Side-chain edits in a nanobody modelled against a Cedecea fimbrial protein

The target, a fimbrial protein from Cedecea: MMAQRKLFLLAAAMLASWAMSPVQAAAPFMNLTVKVALEEPLCVLNNNKPIEVNFADVFIEKINQGIYNQPIIYDLDCKDKNMALTLTVSGTSGFSAGTLETSRTGLAIAIQKDGQPLPVNTSVNFTLPDTPRLNAVLVKRDKARLDTGHFTATARMVVEYQ

The starting nanobody: EVQLVESGGGLVQPGGSLRLSCAASGFDFDDYWMSWVRQAPGKGLEWVAVIVSYLNIADYVDSVKGRFTISRDNAKKSLYLQMNSLRAEDTAVYYCARDLPGGYPRSRLNFDVRGQGTLVTVSS

Folding the sequences together gives this model.
Amino acid sequence: MMAQRKLFLLAAAMLASWAMSPVQAAAPFMNLTVKVALEEPLCVLNNNKPIEVNFADVFIEKINQGIYNQPIIYDLDCKDKNMALTLTVSGTSGFSAGTLETSRTGLAIAIQKDGQPLPVNTSVNFTLPDTPRLNAVLVKRDKARLDTGHFTATARMVVEYQ
Amino acid sequence: EVQLVESGGGLVQPGGSLRLSCAASGFDFDDYWMSWVRQAPGKGLEWVAVIVSYLNIADYVDSVKGRFTISRDNAKKSLYLQMNSLRAEDTAVYYCARDLPGGYPRSRLNFDVRGQGTLVTVSS
Repeated sequence: MMAQRKLFLLAAAMLASWAMSPVQAAAPFMNLTVKVALEEPLCVLNNNKPIEVNFADVFIEKINQGIYNQPIIYDLDCKDKNMALTLTVSGTSGFSAGTLETSRTGLAIAIQKDGQPLPVNTSVNFTLPDTPRLNAVLVKRDKARLDTGHFTATARMVVEYQ
Repeated sequence: EVQLVESGGGLVQPGGSLRLSCAASGFDFDDYWMSWVRQAPGKGLEWVAVIVSYLNIADYVDSVKGRFTISRDNAKKSLYLQMNSLRAEDTAVYYCARDLPGGYPRSRLNFDVRGQGTLVTVSS
């Protein structure tokens, strides 16, 4: 009776080990969440919903090739069709000036407007109906050690009357 | 402490090429956006180009697009400007500058450090 109870405990331990069989690690990926804010109710930005940007299948050694480039898709619905506005992507600066900080040391996000660099915490002018095309590009400090797994970043997009 | 030293200027005929270099020291060059600005005789400063810290993402003033290429080598802490199809209006003192990103885009001269400059003369 006592020996069989010990064998059952060993079998449970072996079953737990079998259930923890190694699984191939997924490629690193990143979620950028852009929180939206309006200074005045002149416009509705992205229907008051967060903008989600996801990077999948990120290979760390390829980050600085600039290939991890995702559009930041948003809706902008304003009272007037010909408003002069500013846009700012604000957040904590990353390891490089003008980039956005991520949850990983040595990993940041470069923002682009219409294919051109847009530093975070910097306003740009635009006039409806012409709206900025925004992109997020992953950047990594040379020699930064990045582990596999999930990483995140947050920013605010603010649209204001000029 | 922070130093930027430009070189590679000279006299060239229209349609010619020059490559400017900028040696940086005294700061973490890899972490900064870098720019070229220029000053033509009797004129104010003009922004020419900017390059981000870790990518070949660059922007140029319209008058040089397709002719000039900004690049950097973080291992050598060096900034470059390849100037092709040079024109008389490109005649200027060219400065390497450490960029202060803020209030983007156009006509922006927002830097905290620049070098002594290198003279480029385009003359027939």

The site spanned target loops carrying Phe95 to Gly98, Gln116 to Pro119, and Arg141 and Asp142, with Val137 and Val139 on a strand. All three of the nanobody's binding loops, CDR1 to CDR3, reached it. Numbering is sequential along each chain, without an antibody scheme. Every structure and outcome here was computed by a prediction model, not measured in an assay.

The first variant put aspartate in place of Tyr54, which lay against target Phe95, Ser96, Arg141 and Asp142, and asparagine in place of Tyr104, which touched target Val124. It came out far behind the start in the prediction, with no reliable binding mode. Removing two aromatic rings probably cost too much packing.

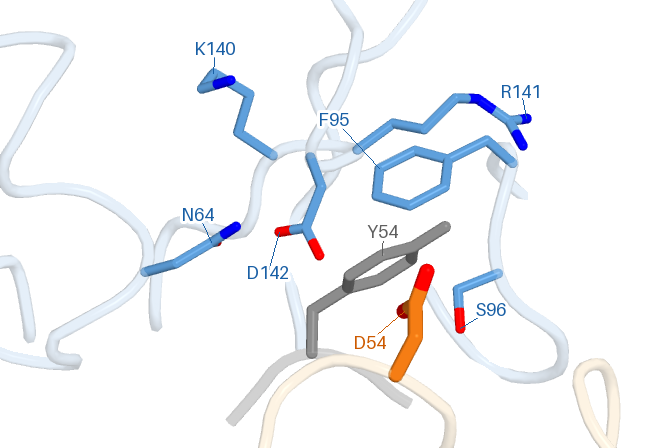
Aspartate in place of Tyr54 near target Phe95, Arg141 and Asp142, with the old side chain gray, the new one orange and target residues blue. Only one of the repeated predictions is pictured each time, with dashes for its possible hydrogen bonds; a bond that most other predictions lack is treated as absent in the text.

Next came glycine in place of Asp31, which had a salt bridge to target Arg141 and backbone hydrogen bonds to Ser96 and Ala97, and aspartate in place of Gly103, which grazed target Thr122 and Ser123. A large predicted gain made this the running best. Gly31 kept only the Ala97 bond, Asp103 brushed Thr122, and binder Tyr54 left target Phe95 for Thr99, Ala110 and Val139. Glycine's flexibility may have allowed this resettling, but neither edit was tested alone.

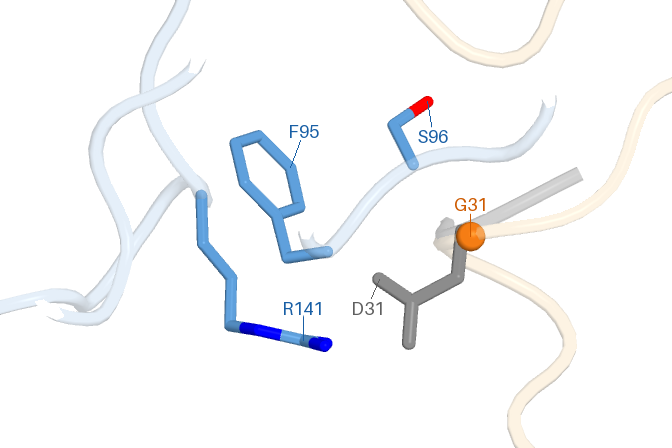
Glycine in place of Asp31, near target Phe95, Ser96 and Arg141.

Glutamate in place of Asp30, which hardly reached target Arg141, was paired with aspartate in place of Gly31, whose backbone bonded to target Ala97. The modelled interface improved, and both edits were carried forward. Asp31 kept that bond and regained its salt bridge to Arg141, while binder Asp28 lost its own and Glu30 stayed marginal. This exchange did not clearly explain the gain.

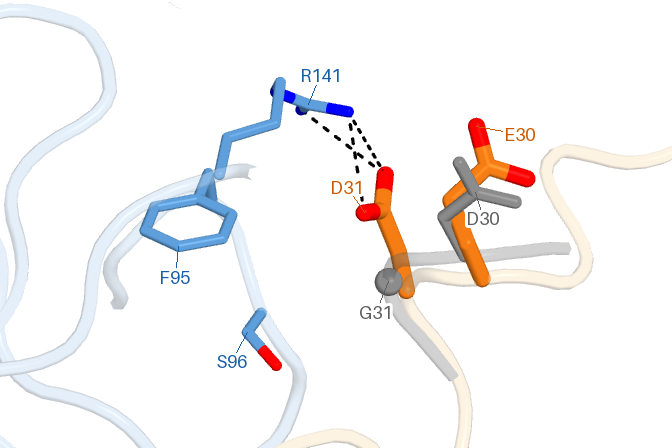
Aspartate in place of Gly31 and glutamate in place of Asp30, near target Phe95, Ser96 and Arg141.

Tyrosine in place of Glu30, at the edge of target Arg141, came with leucine in place of Gly102, which skimmed target Pro119 and Thr122. The pair was predicted to be strongly deleterious. Tyr30 met target Asp142 and Leu102 grazed Thr122, but the nanobody shifted and its Trp33 stopped packing against target Ala97. Added bulk at either position may have displaced it.

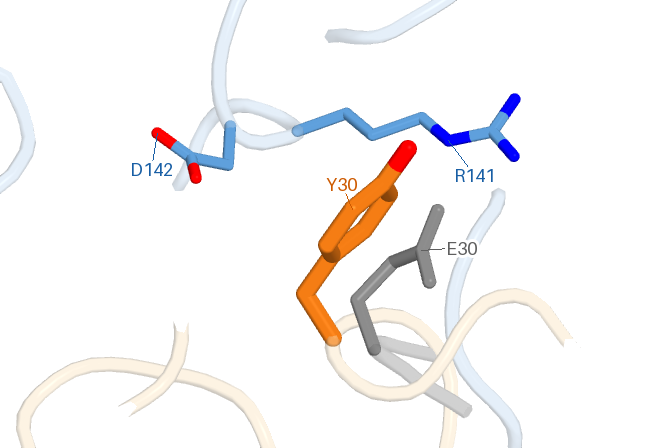
Tyrosine in place of Glu30, near target Arg141 and Asp142.

Histidine went in place of both Tyr32, which lightly touched target Ala97, and Tyr104, which by now rested on target Gln116 and Pro117. The result was a predicted loss. Neither histidine held a steady contact, suggesting that the smaller, more polar rings covered this surface less well.

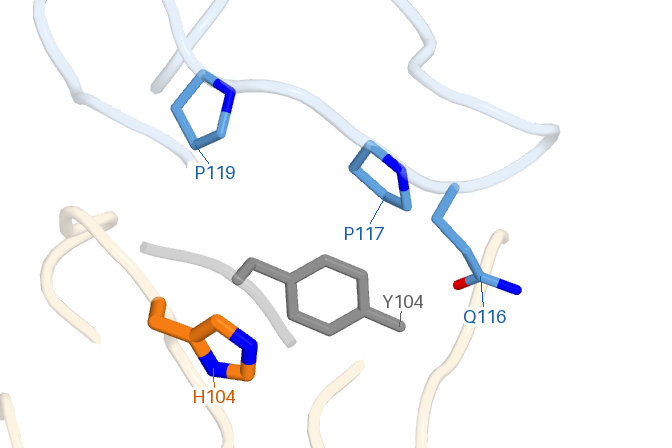
Histidine in place of Tyr104, near target Gln116, Pro117 and Pro119.

Another variant had asparagine in place of Asp31, the partner of target Ala97 and Arg141, and phenylalanine in place of Tyr104, against target Gln116 and Pro117. The modelled interface deteriorated sharply, and the nanobody could not be placed with confidence. No contacts were available to explain why.

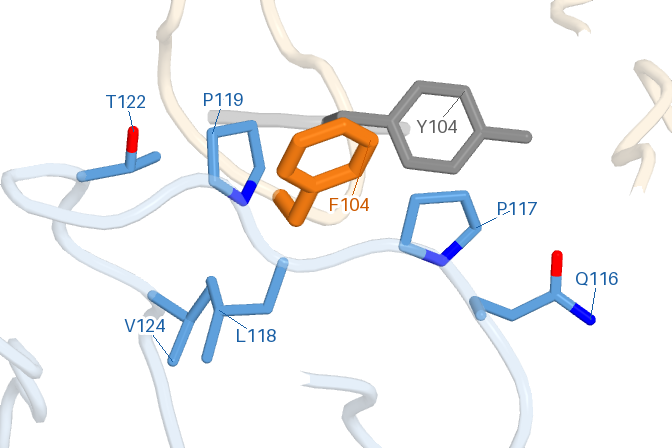
Phenylalanine in place of Tyr104, near target Gln116, Pro117 and Pro119.

Phenylalanine in place of Tyr104 was then combined with isoleucine in place of Asp31, with the same contacts at stake. This came out ahead in the prediction and became the running best. Phe104 preserved the tyrosine's packing, while Ile31 kept the bond to target Ala97 and leaned on Phe95. Binder Asp28 and Glu30 engaged target Arg141, and Glu30 bonded to the Asp142 backbone. Only position 31 differed from the preceding variant, so isoleucine suited it better than asparagine here, plausibly through nonpolar contact with Phe95.

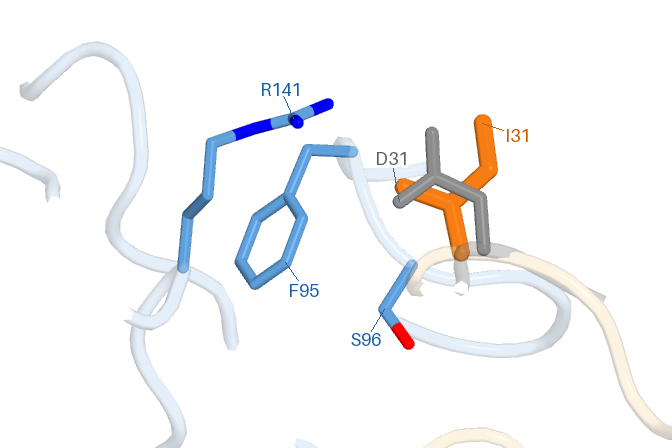
Isoleucine in place of Asp31, near target Phe95, Ser96 and Arg141.

Aspartate in place of Ile31, beside target Phe95, accompanied tyrosine in place of Trp33, which bonded to the target's Ala97 backbone and covered Pro117 and Pro119. A large predicted loss followed, with no dependable placement. Since earlier designs had accommodated Asp31, losing tryptophan's broad ring and hydrogen bond was the likelier cause.

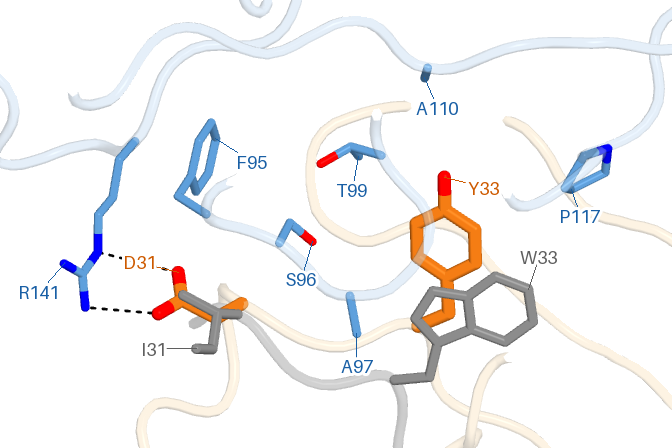
Aspartate in place of Ile31 and tyrosine in place of Trp33, near target Phe95, Ala97 and Pro117.

Tyrosine in place of Ser53, hydrogen-bonded to target Ser96 and Ala97, was tried with phenylalanine in place of Leu55, which contacted target Asn64, Gly66 and Val139. These edits were expected to reduce affinity greatly. Phe55 added target Val137, and Tyr53 reached target Phe95, Ser96 and the Lys140 backbone, but the serine's bonds vanished, as did binder Trp33's bond to Ala97. Extra packing apparently could not replace them.

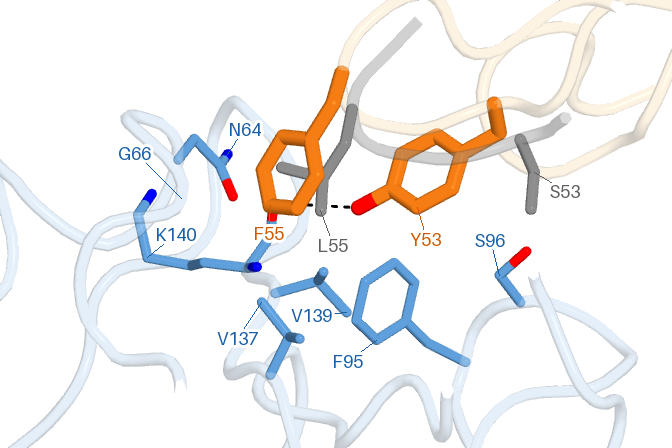
Phenylalanine in place of Leu55 and tyrosine in place of Ser53, near target Asn64, Ser96 and Val139.

Tyrosine in place of Ser53 was also paired with valine in place of Ile31; both old residues held the target's Phe95 to Ala97 stretch. The variant fell far behind in the prediction. Val31 touched target Phe95 and Ser96, and Tyr53 met Ser96, Thr99 and Val139. Binder Trp33 again lost its Ala97 bond, suggesting that a ring at 53 crowded this loop.

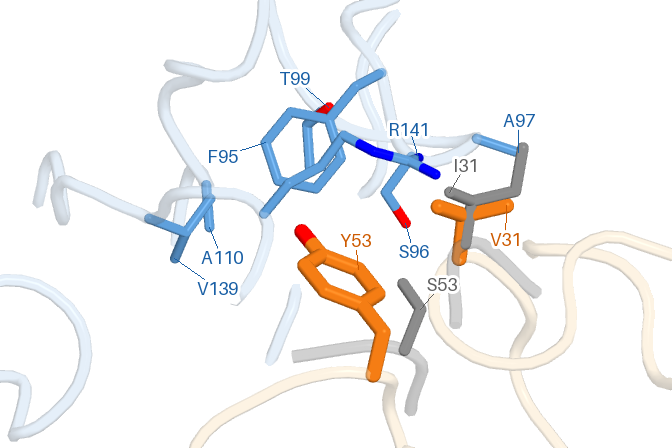
Valine in place of Ile31 and tyrosine in place of Ser53, near target Phe95, Ser96 and Thr99.

Glutamate in place of Asp28, salt-bridged to target Arg141, came with isoleucine in place of Val52, which just reached target Pro117. The predicted loss was large, and no trustworthy complex emerged. Each edit added only one carbon, and the old contacts did not reveal which mattered.

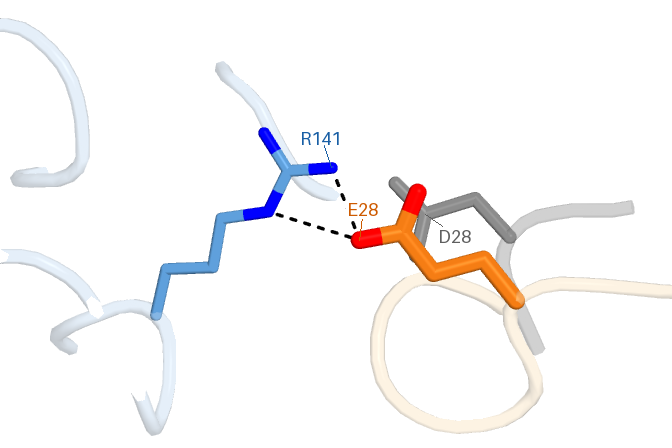
Glutamate in place of Asp28, near target Arg141.

Alanine in place of Ile31, against target Phe95, was joined by glutamate in place of Gly102, close to target Pro119 and Thr122. The pair was predicted to be neutral and was not kept. Ala31 gave up Phe95 but retained the backbone bond to target Ala97, and Glu102 only brushed target Pro117 and Pro119. The Phe95 contact thus seemed dispensable, unless the glutamate compensated.

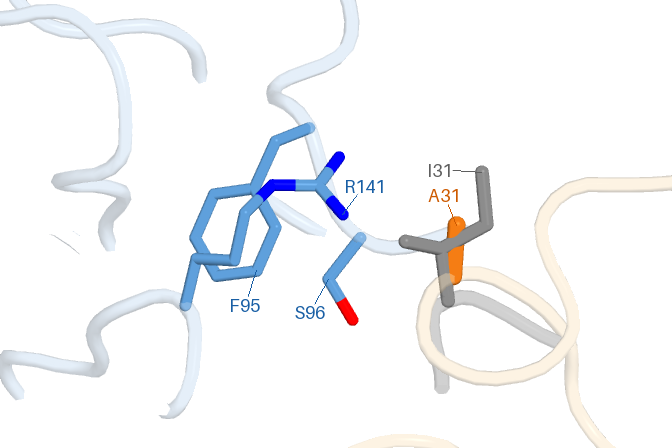
Alanine in place of Ile31, near target Phe95, Ser96 and Arg141.

Valine went in place of both Ile31, on target Phe95, and Tyr54, on target Thr99, Ala110 and Val139. The modelled interface deteriorated markedly. Val31 kept the isoleucine's contacts, but Val54 reached only target Asn64, the nanobody moved, and its Ser53 lost the bond to target Ala97. Valine was probably too short to fill the tyrosine's space.

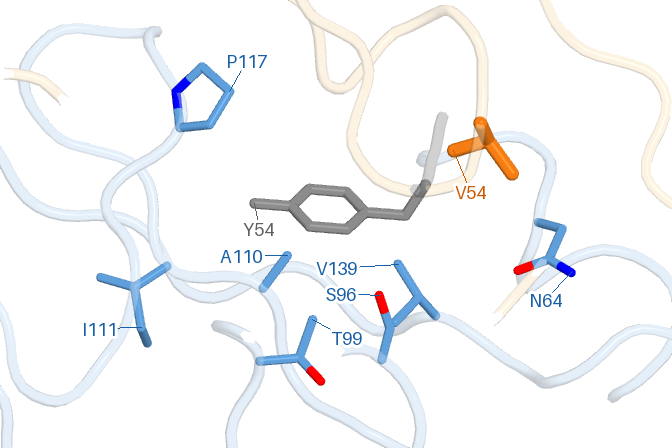
Valine in place of Tyr54, near target Asn64, Thr99, Ala110 and Val139.

Threonine in place of Tyr54, on that same patch, was combined with isoleucine in place of Leu55, beside target Asn64, Gly66 and Val139. This was predicted to be highly deleterious. Ile55 kept those neighbors and added target Gln65, but Thr54 scarcely met Asn64, the nanobody shifted, and its Ser53 lost both hydrogen bonds. Again the missing ring was the likely cause.

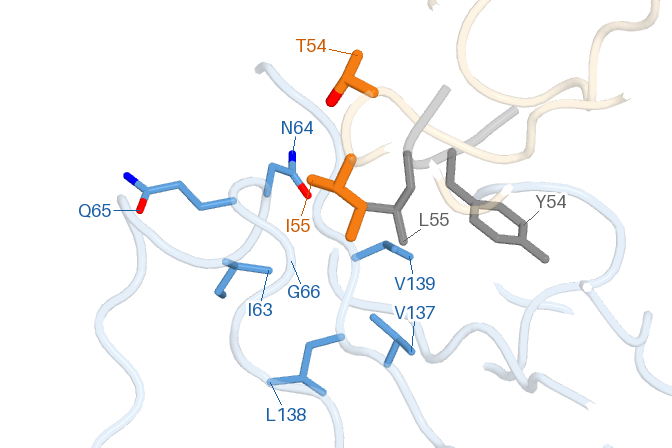
Isoleucine in place of Leu55 and threonine in place of Tyr54, near target Asn64, Gln65, Gly66 and Val139.

Phenylalanine in place of Tyr54, against target Thr99, Ala110 and Val139, came with glycine in place of Pro101, which sat on target Ala97, Gly98 and Pro119. The prediction put it far behind, without a credible binding mode. The lost hydroxyl, a loosened CDR3, or both could have been responsible.

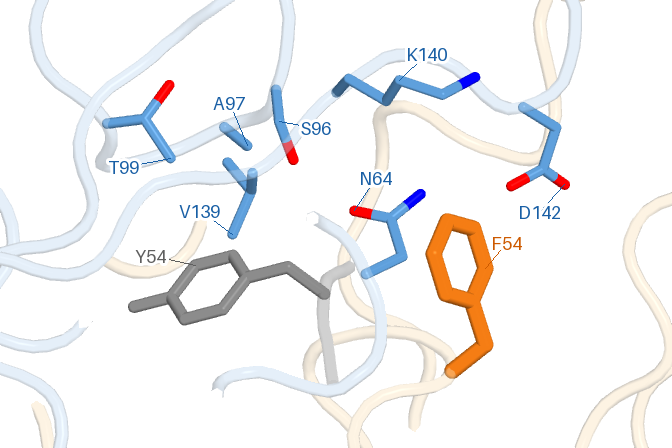
Phenylalanine in place of Tyr54, overlaid on the earlier design's pose, near target Ser96, Thr99 and Val139.

Arginine in place of Glu30, which bridged to target Arg141 and bonded to the Asp142 backbone, accompanied glutamine in place of Pro101, on target Ala97, Gly98 and Pro119. Affinity was expected to drop steeply, and the placement became uncertain. Repulsion from Arg141 was plausible, as was the loss of proline's rigid packing.

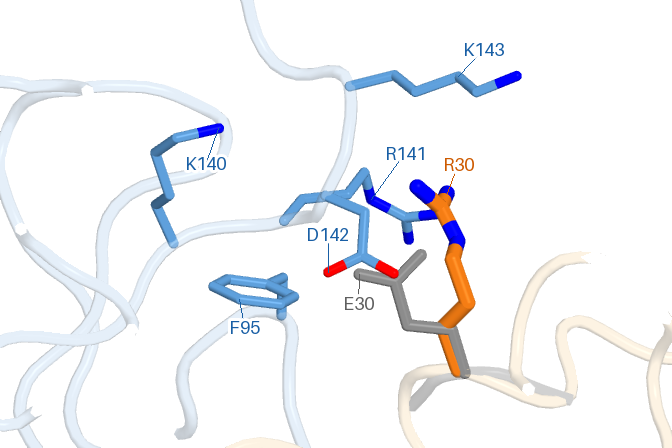
Arginine in place of Glu30, overlaid on the earlier design's pose, near target Lys140, Arg141 and Asp142.

The best design overall was the seventh variant, with glutamate in place of Asp30, isoleucine in place of Asp31, aspartate in place of Gly103 and phenylalanine in place of Tyr104. It came out far ahead of the start in the prediction, with a confidently modelled interface.

Its sequence: EVQLVESGGGLVQPGGSLRLSCAASGFDFEIYWMSWVRQAPGKGLEWVAVIVSYLNIADYVDSVKGRFTISRDNAKKSLYLQMNSLRAEDTAVYYCARDLPGDFPRSRLNFDVRGQGTLVTVSS

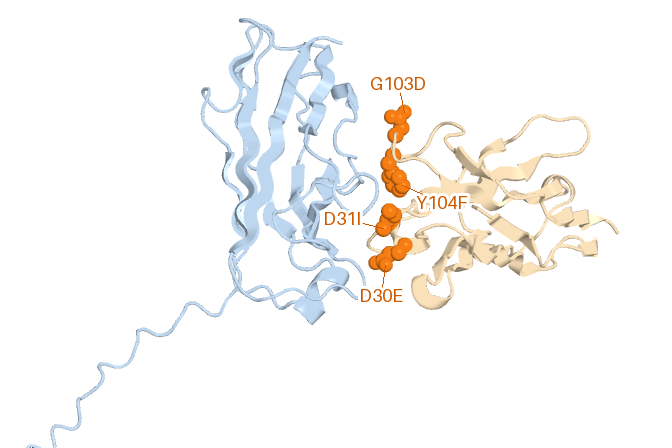
The whole final complex, with the target pale blue, the nanobody pale orange and side chains that differ from the start as orange spheres.

Against this target, the predictions favored a binder that held the Ser96 to Gly98 loop through hydrogen bonds from its Trp33, its small, polar Ser53 and its backbone at 31, with its Pro101 packed alongside. They favored a large aromatic, tyrosine, at binder position 54 against target Thr99, Ala110 and Val139, with leucine beside it at 55. Acidic side chains at binder positions 28 and 30 complemented target Arg141, and phenylalanine or tyrosine at 104 suited target Gln116 and Pro117. Binder position 31 depended on context, accepting isoleucine, alanine, glycine or aspartate in different designs.

The predictions argued against asparagine at 31, a bulky ring at 53, short side chains at 54, and replacing Trp33 or Pro101, though most of these lessons rested on paired edits. New contacts brought no predicted benefit where the hydrogen bonds from binder Trp33 or Ser53 to target Ala97 were lost.